The target is Invasion protein B from Rhodobacterales.

Target sequence: MKRIFTLGMALGLFTASVASADTFLRYGEVEGWKVFIDEDKKSCLIEAVDDAENVVQMGLTEDRGVGYVGVFTKAKTDIKRGEKEAVAVLLGDNIYVGEATGMKGNITKGYSGGYVLSDDPQFADDLAKQKVMVVFPEKEFAFTVDLTGTYKAMEMARKCNEEQLS

Starting minibinder sequence: MSLKERILRILREALKELEESGEDPELAELVRRAIEKVKNNQKFNFIKVGLFGDDGEPKPFGEALRKVLSQ

The two are predicted to dock like this:
């Protein structure tokens, strides 16, 4: 006889009501990417976690108008609140540029990193279709993000997004 | 200096390292073309970027994105 006591831990839902912006449901998984529903925003995202616990997230904002990618690490970084930093992102033959500002707080305790956002449809298209994203921060080492599997994963996330609109 | 000049500096430094290592000639070529695009036509694809250190309290996902968007 198996008893699942996760129902008793569902009382942590009072913390979930406080974390209304962090209520995620598992929608699916494909080619190394998990797909989640953000219930509060009625939007979906993909996420991969590597062996070093680095996290990559991608999706569209609540209004579907802005594509984003987030990259986070437990490794030490020199990100400081209020500091400005130029950042370039290379996706295939397309260069994206911006200036970052260090912001107060982190996403998850022990993690640091950032989000890159664009309302250019080319950006979200590149995230799905390119094999690698190269990030050139002004004050950190350049690094690569493996985009293997994002085409199918983003396709599933778009379907997930459509399902949330009803 | 200007954002354009800072981006060119970043990309040129990266290209120098790629050329010295010789490890990824395809990436070096993409970086060369990126430098020319930034230098010659002055058109960039612009992005908004928000950076979060490992100090401070956790920020809900949607709030973090909204804060970056509002910059």
């Amino acid at each position: 006889m198996k008893r699942i006591f996760t129902l008793g831990m569902a009382l942590g839902l009072f913390t979930a009501s406080v974390a209304s912006a962090d209520t995620f449901l598992r929608y699916g998984e494909v080619e190394g990417w998990k797909v989640f529903i953000d219930e509060d925003k009625k939007s979906c995202l993909i996420e991969a976690v590597d062996d070093a616990e680095n996290v990559v997230q991608m999706g569209l904002t609540e209004d579907r108008g802005v594509g984003y990618v987030g990259v986070f690490t437990k490794a030490k970084t020199d990100i400081k609140r209020g500091e400005k930093e130029a950042v370039a992102v290379l996706l295939g033959d397309n260069i994206y540029v911006g200036e970052a500002t260090g912001m107060k707080g982190n996403i998850t305790k022990g993690y640091s990193g950032g989000y890159v956002l664009s309302d250019d449809p080319q950006f979200a298209d590149d995230l799905a279709k390119q094999k690698v994203m190269v990030v050139f921060p002004e004050k950190e080492f350049a690094f690569t993000v493996d985009l293997t599997g994002t085409y199918k994963a983003m396709e599933m996330a778009r379907k997930c997004n459509e399902e949330q609109l009803s | 200096m200007s954002l354009k000049e800072r981006i060119l500096r970043i990309l040129r430094e990266a290209l120098k390292e790629l050329e010295e290592s010789g490890e990824d000639p395809e990436l070096a070529e993409l970086v060369r073309r990126a430098i020319e695009k930034v230098k010659n036509n002055q058109k960039f694809n612009f992005i908004k970027v928000g950076l979060f250190g490992d100090d401070g309290e956790p920020k809900p996902f949607g709030e973090a994105l909204r804060k970056v968007l509002s910059q």

All structures described here are modelled, and the effects on binding are estimates drawn from them that no experiment has tested.

The first design substitutes L to S at position 27, in the binder's second helix, where leucine grazes target L90 and V134. Predicted binding deteriorates sharply. Serine makes no stable contact, and binder L3 and R6 lose target A86, suggesting that leucine helps hold the helices in place. The starting binder remains the parent sequence, which is replaced only when a design improves on it.

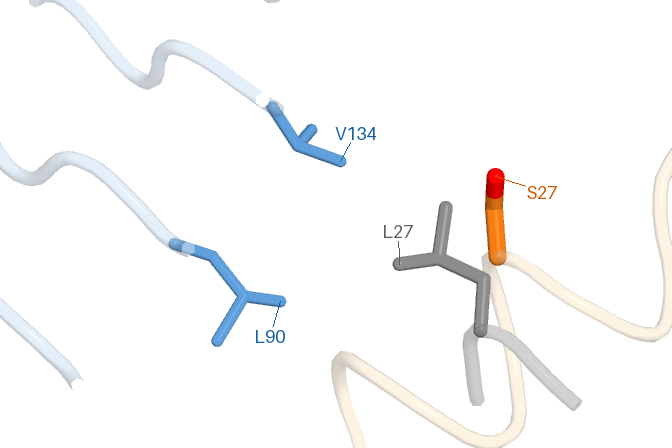
L to S at position 27, with the old side chain gray, the new one orange, and target L90 and V134 blue. Throughout, dashed lines are the polar contacts of just the one model drawn; the text follows the consensus of the predictions, so the two can differ.

The next design combines L to V at position 30, F to V at position 52 and L to N at position 65. Binder L30 meets target G92 and D93, F52 meets target M103, G105 and I107, and L65 meets target Y68, Y115 and L117. Together the changes decrease predicted affinity. V52 keeps its backbone pairing but loses target M103, while N65 leaves its hydrophobic patch. Reduced nonpolar packing is a plausible cause.

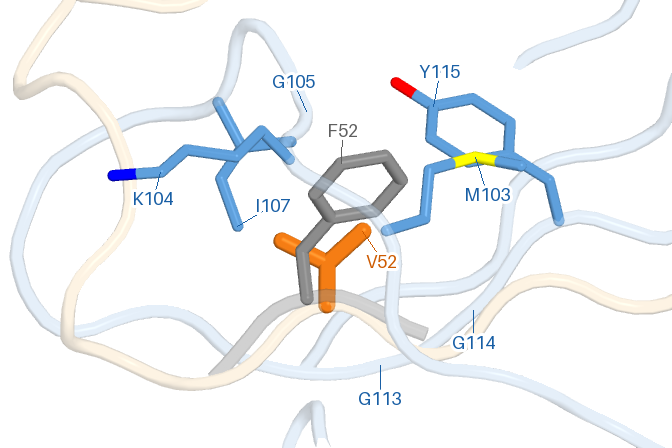
F to V at position 52, with target M103, G105, I107 and Y115.

Another design carries I to W at position 10, G to N at position 53 and F to I at position 61. Binder I10 rests on target A86, F136 and E138, G53 skims the surface, and F61 meets target F24, L45, Y68 and Y115. This mutant should bind far less avidly than the parent sequence. It cannot be placed reliably on the target, so contacts cannot explain the loss.

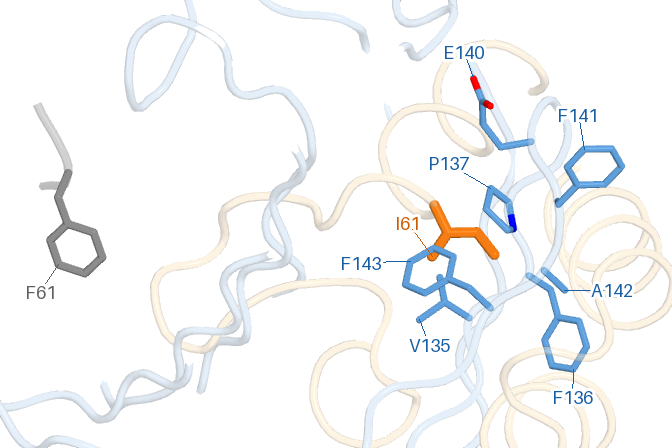
F to I at position 61, overlaid on the parent pose, with target F136, F141 and F143.

Substituting K to M at position 67 alters a third-helix residue lying against target M103. The computed result for binding is a gain over the parent sequence. Methionine keeps that contact and also reaches target K104, and an uncharged, flexible chain probably suits the neighbouring methionine better. This design becomes the parent sequence.

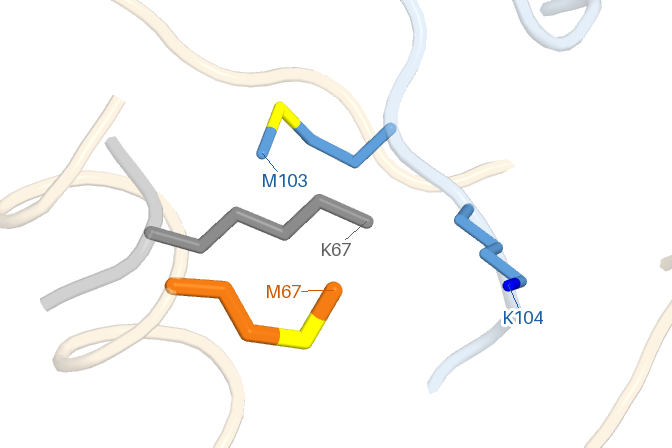
K to M at position 67, with target M103 and K104.

In the binder's long loop, P to E at position 58 replaces a proline touching target T108. The variant shows poorer predicted binding. Glutamate touches target T108 and K109, but binder P60 loses target A21. Proline's rigidity may help shape the loop, and it is retained.

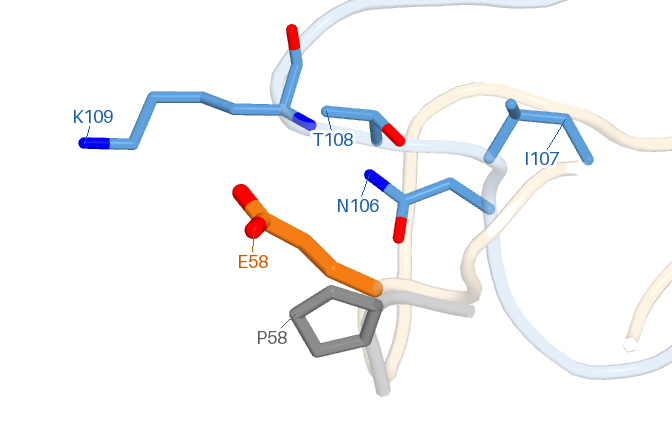
P to E at position 58, with target T108 and K109.

The following design joins K to D at position 43, N to H at position 45 and K to M at position 59. Binder K43 has no lasting contact, strand residue N45 pairs with the backbone of target I95 and V97, and loop residue K59 with that of target N106 and T108. The modelled grip is tighter than before. Both pairings persist, while H45 adds hydrogen bonds to target D120 and Q122, M59 rests on target G105, and D43 brushes target I95. The added contacts may explain the gain, although no substitution is tested alone. All three enter the parent sequence.

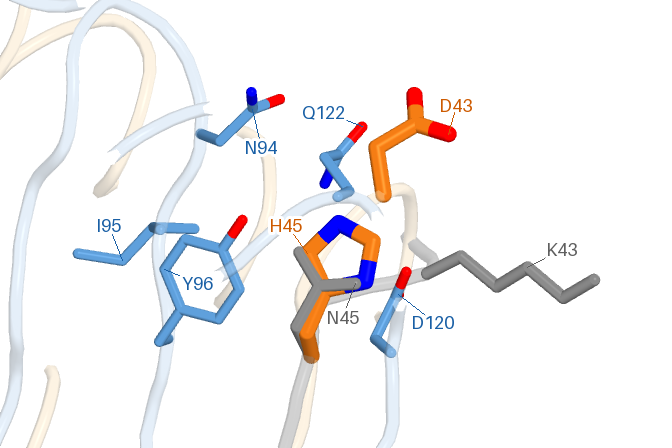
N to H at position 45 and K to D at position 43, with target I95, Y96, D120 and Q122.

H to Y at position 45 is then combined with G to S at position 56 and E to S at position 57. The histidine bonds to target D120 and Q122, the glycine lies near target G105, and the glutamate's backbone bonds to target N106. Predicted binding remains comparable. Tyrosine lies against histidine's former partners, perhaps trading hydrogen bonds for packing, and S57 preserves the backbone bond. The parent sequence stands.

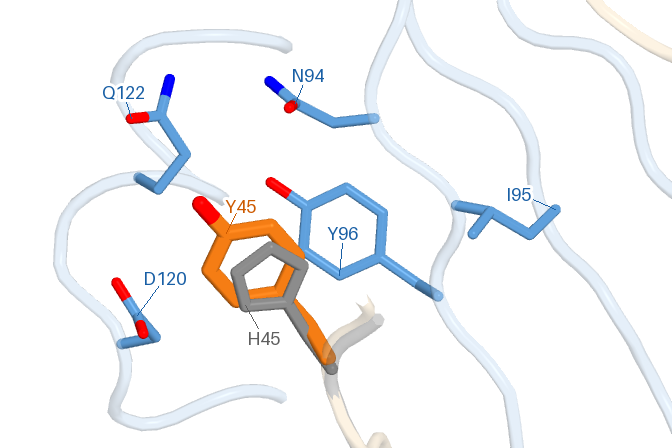
H to Y at position 45, with target N94, Y96, D120 and Q122.

A further design makes A to M at position 34, M to F at position 59 and L to V at position 69. The original residues contact target I95, the target's G105 segment, and target T61, V66 and L117, respectively. These changes greatly decrease computed affinity. M34 reaches more residues, but F59 loses its bond to target T108, V69 retains only target L117, and binder I7 loses target A86 and V87. Bulk at position 34 may displace the helices, though the three effects cannot be separated.

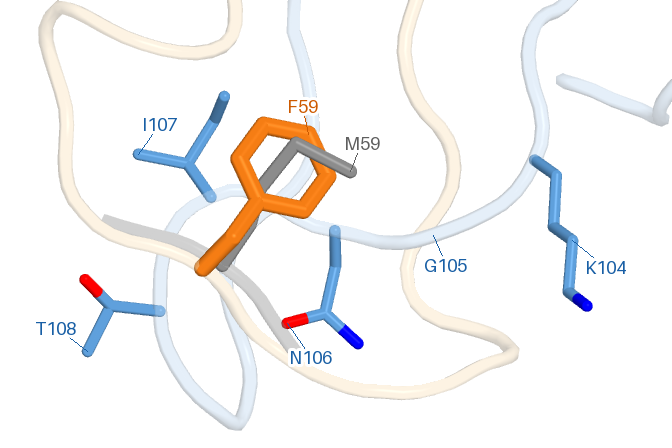
M to F at position 59, with target G105, N106, I107 and T108.

Next come L to K at position 30, I to R at position 47 and Q to L at position 71. Binder L30 touches target G92 and D93, strand residue I47 sits among target V89, Y96, V97 and V116, and Q71 touches target M103. The mutant should bind less avidly than the parent sequence. The pose shifts, R47 forms a salt bridge with target D119, and the other two positions largely disengage. The hydrophobic site of I47 probably accommodates a charge poorly.

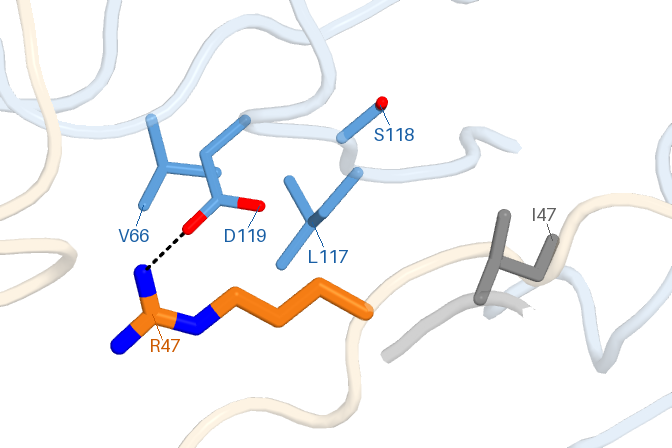
I to R at position 47, with the old binder overlaid on the new pose beside target V66, L117 and D119.

L to S at position 51 changes a strand residue that contacts target I79 and A100 and pairs with target T101 and M103. For binding, the prediction is parity with the parent sequence. Serine loses target A100 but keeps the pairing and adds a hydrogen bond to the backbone of target T101, which may compensate. Leucine is kept.

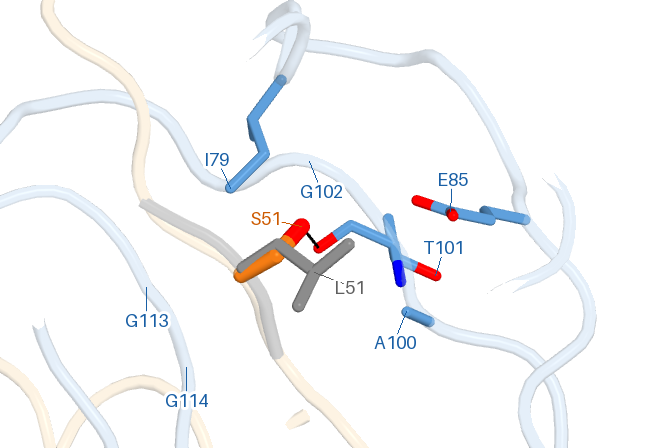
L to S at position 51, with target I79, A100 and T101.

D to E at position 55 lengthens a loop residue in marginal contact with target R81, G105 and N106. The variant shows unchanged predicted binding and is not adopted. Glutamate also stays peripheral, so conserving the charge here probably disturbs little.

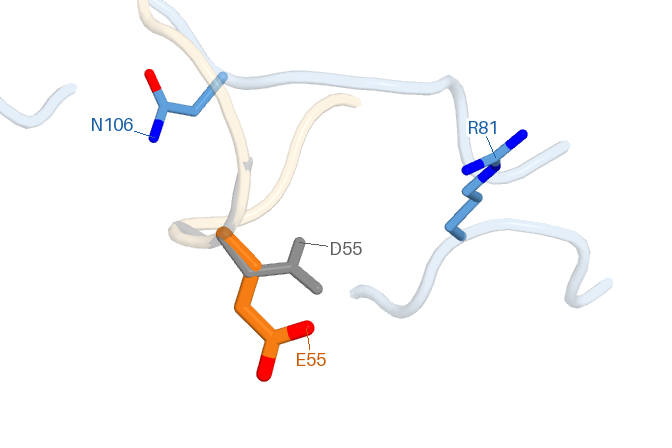
D to E at position 55, with target R81 and N106.

Another design introduces K to E at position 37, E to F at position 57 and M to F at position 59. Binder K37, in the second helix, forms a salt bridge with target D93, while both loop residues bond to the backbone of target N106. The expected grip is looser than before. The phenylalanines preserve the loop's contacts, whereas E37 loses the bridge. Placing like charges together is a likely, though unisolated, cause.

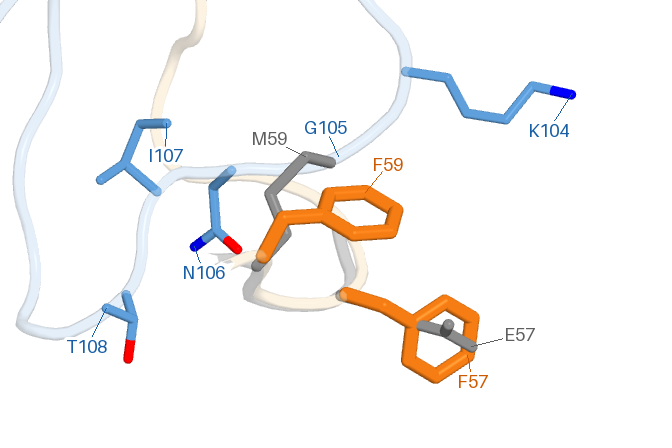
M to F at position 59 and E to F at position 57, with target G105, N106 and T108.

A to V at position 14 is tested with L to Q at position 27 and G to S at position 53. The alanine contacts target F136, the leucine target V134, and the glycine lightly touches target I79 and its surroundings. Modelled binding deteriorates. These contacts survive and S53 gains a backbone bond to target M103, but binder V49 and M59 lose theirs to target T101 and T108. A reshaped loop or a more polar position 27 could be responsible.

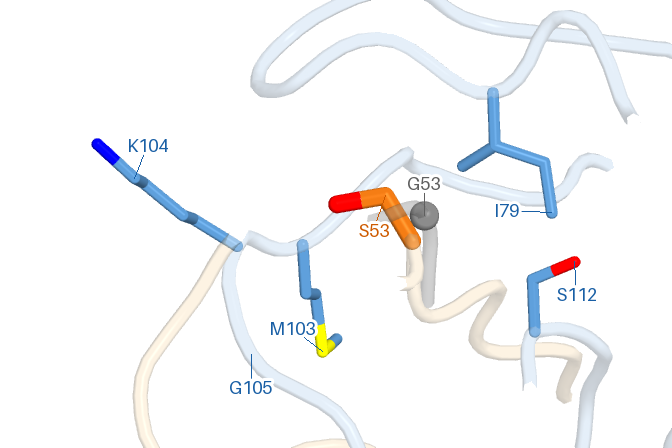
G to S at position 53, with target I79 and M103.

L to V at position 65 shortens the third-helix residue that lies against target Y68, Y115 and L117. The change decreases predicted affinity. Valine reaches only target Y115, and binder P58 and M59 lose contacts too. As the earlier asparagine also suggests, this patch appears to need leucine's hydrophobic reach.

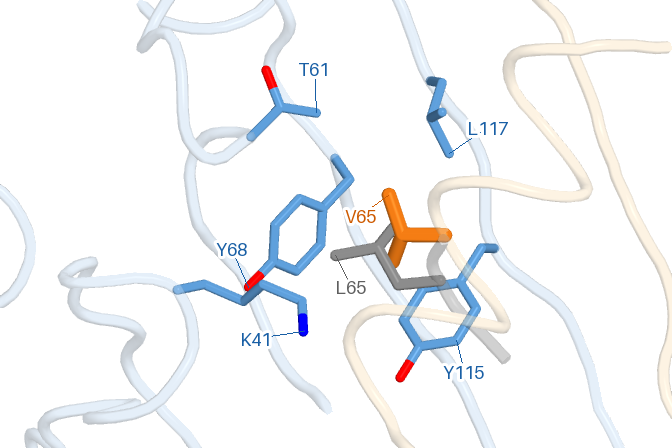
L to V at position 65, with target Y68, Y115 and L117.

The next design has M to L at position 59, M to F at position 67 and L to F at position 69. Binder M59 engages target G105, N106 and T108, M67 meets target M103, and L69 meets target T61, V66 and L117. It should bind less avidly than the parent sequence. L59 keeps only target N106, F67 scarcely reaches target M103, and F69 loses target T61. Rigid rings may fit these sites less well than aliphatic chains, although the loop change could also contribute.

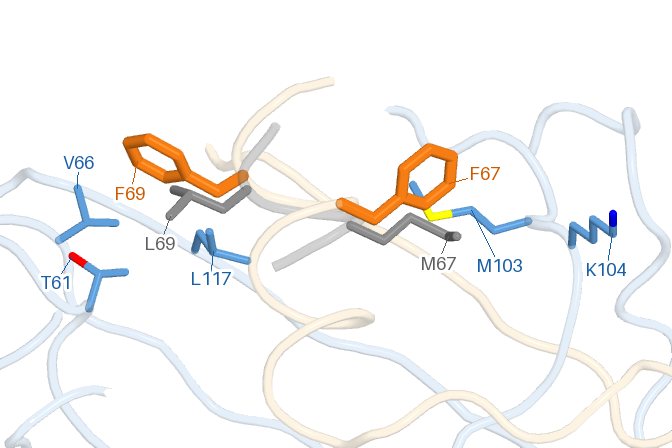
L to F at position 69 and M to F at position 67, with target T61, V66, M103 and L117.

F to V at position 44 alters a loop residue resting on target V97. The predicted grip is no tighter or looser than before. Valine makes the same contact, suggesting that a smaller hydrophobic group suffices. The parent sequence keeps phenylalanine.

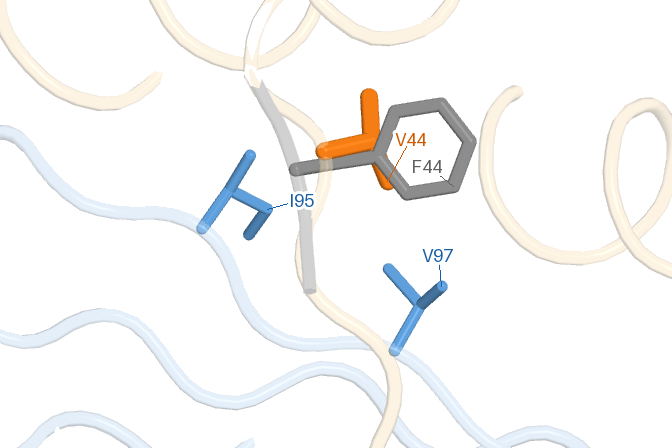
F to V at position 44, with target I95 and V97.

R to Q at position 6 is combined with L to I at position 30 and A to G at position 64. Binder R6, in the first helix, forms salt bridges with target E99 and E138, L30 touches target G92 and D93, and A64 grazes target I107 and Y115. The variant shows much poorer predicted binding. Q6 loses both bridges, and I30 makes only faint contact. Lost charge pairing probably matters, and glycine may also destabilize the third helix.

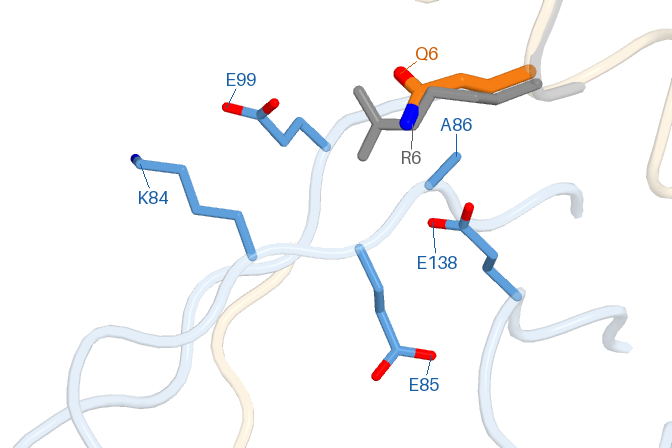
R to Q at position 6, with target A86, E99 and E138.

The best design overall carries K to D at position 43, N to H at position 45, and K to M at positions 59 and 67. It is predicted to bind far better than the starting binder, with a confidently modelled interface.

Final sequence: MSLKERILRILREALKELEESGEDPELAELVRRAIEKVKNNQDFHFIKVGLFGDDGEPMPFGEALRMVLSQ

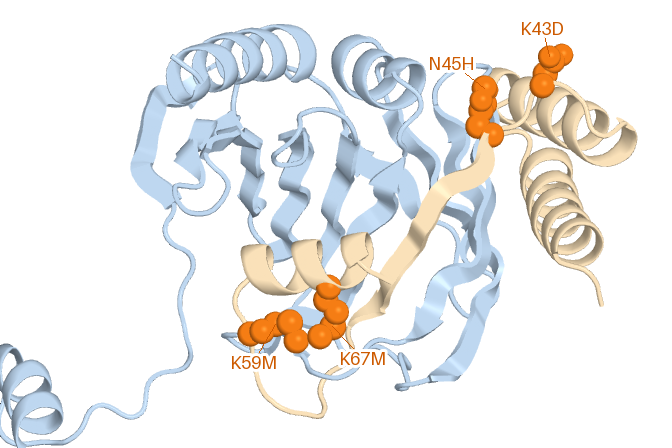
The final complex, with the target pale blue, the binder pale orange and the substituted side chains as orange spheres.

The predictions favor a binder whose strand, positions 45 to 52, and following loop pair with the target's backbone, flanked by hydrophobic side chains of suitable size. Binder I7 and I10 cover target A86, I47 sits by target V89 and V116, and F52 and F61 meet target I107. In the third helix, the favored residues are leucine at positions 65 and 69, against target L117, and methionine at position 67, against target M103, the only gain traced to a single substitution. Among polar contacts, the models favor positive residues at positions 6 and 37, facing target E99, E138 and D93. Binder D43, H45 and M59 are favored as a group.

Positions 44, 51 and 55 tolerate the substitutions tried. The predictions argue directly against serine at position 27, glutamate at position 58 and valine at position 65. Less certainly, since the evidence comes from combined substitutions, they disfavor a charge at position 47, removal of the salt bridges, and added bulk at positions 34, 67 and 69.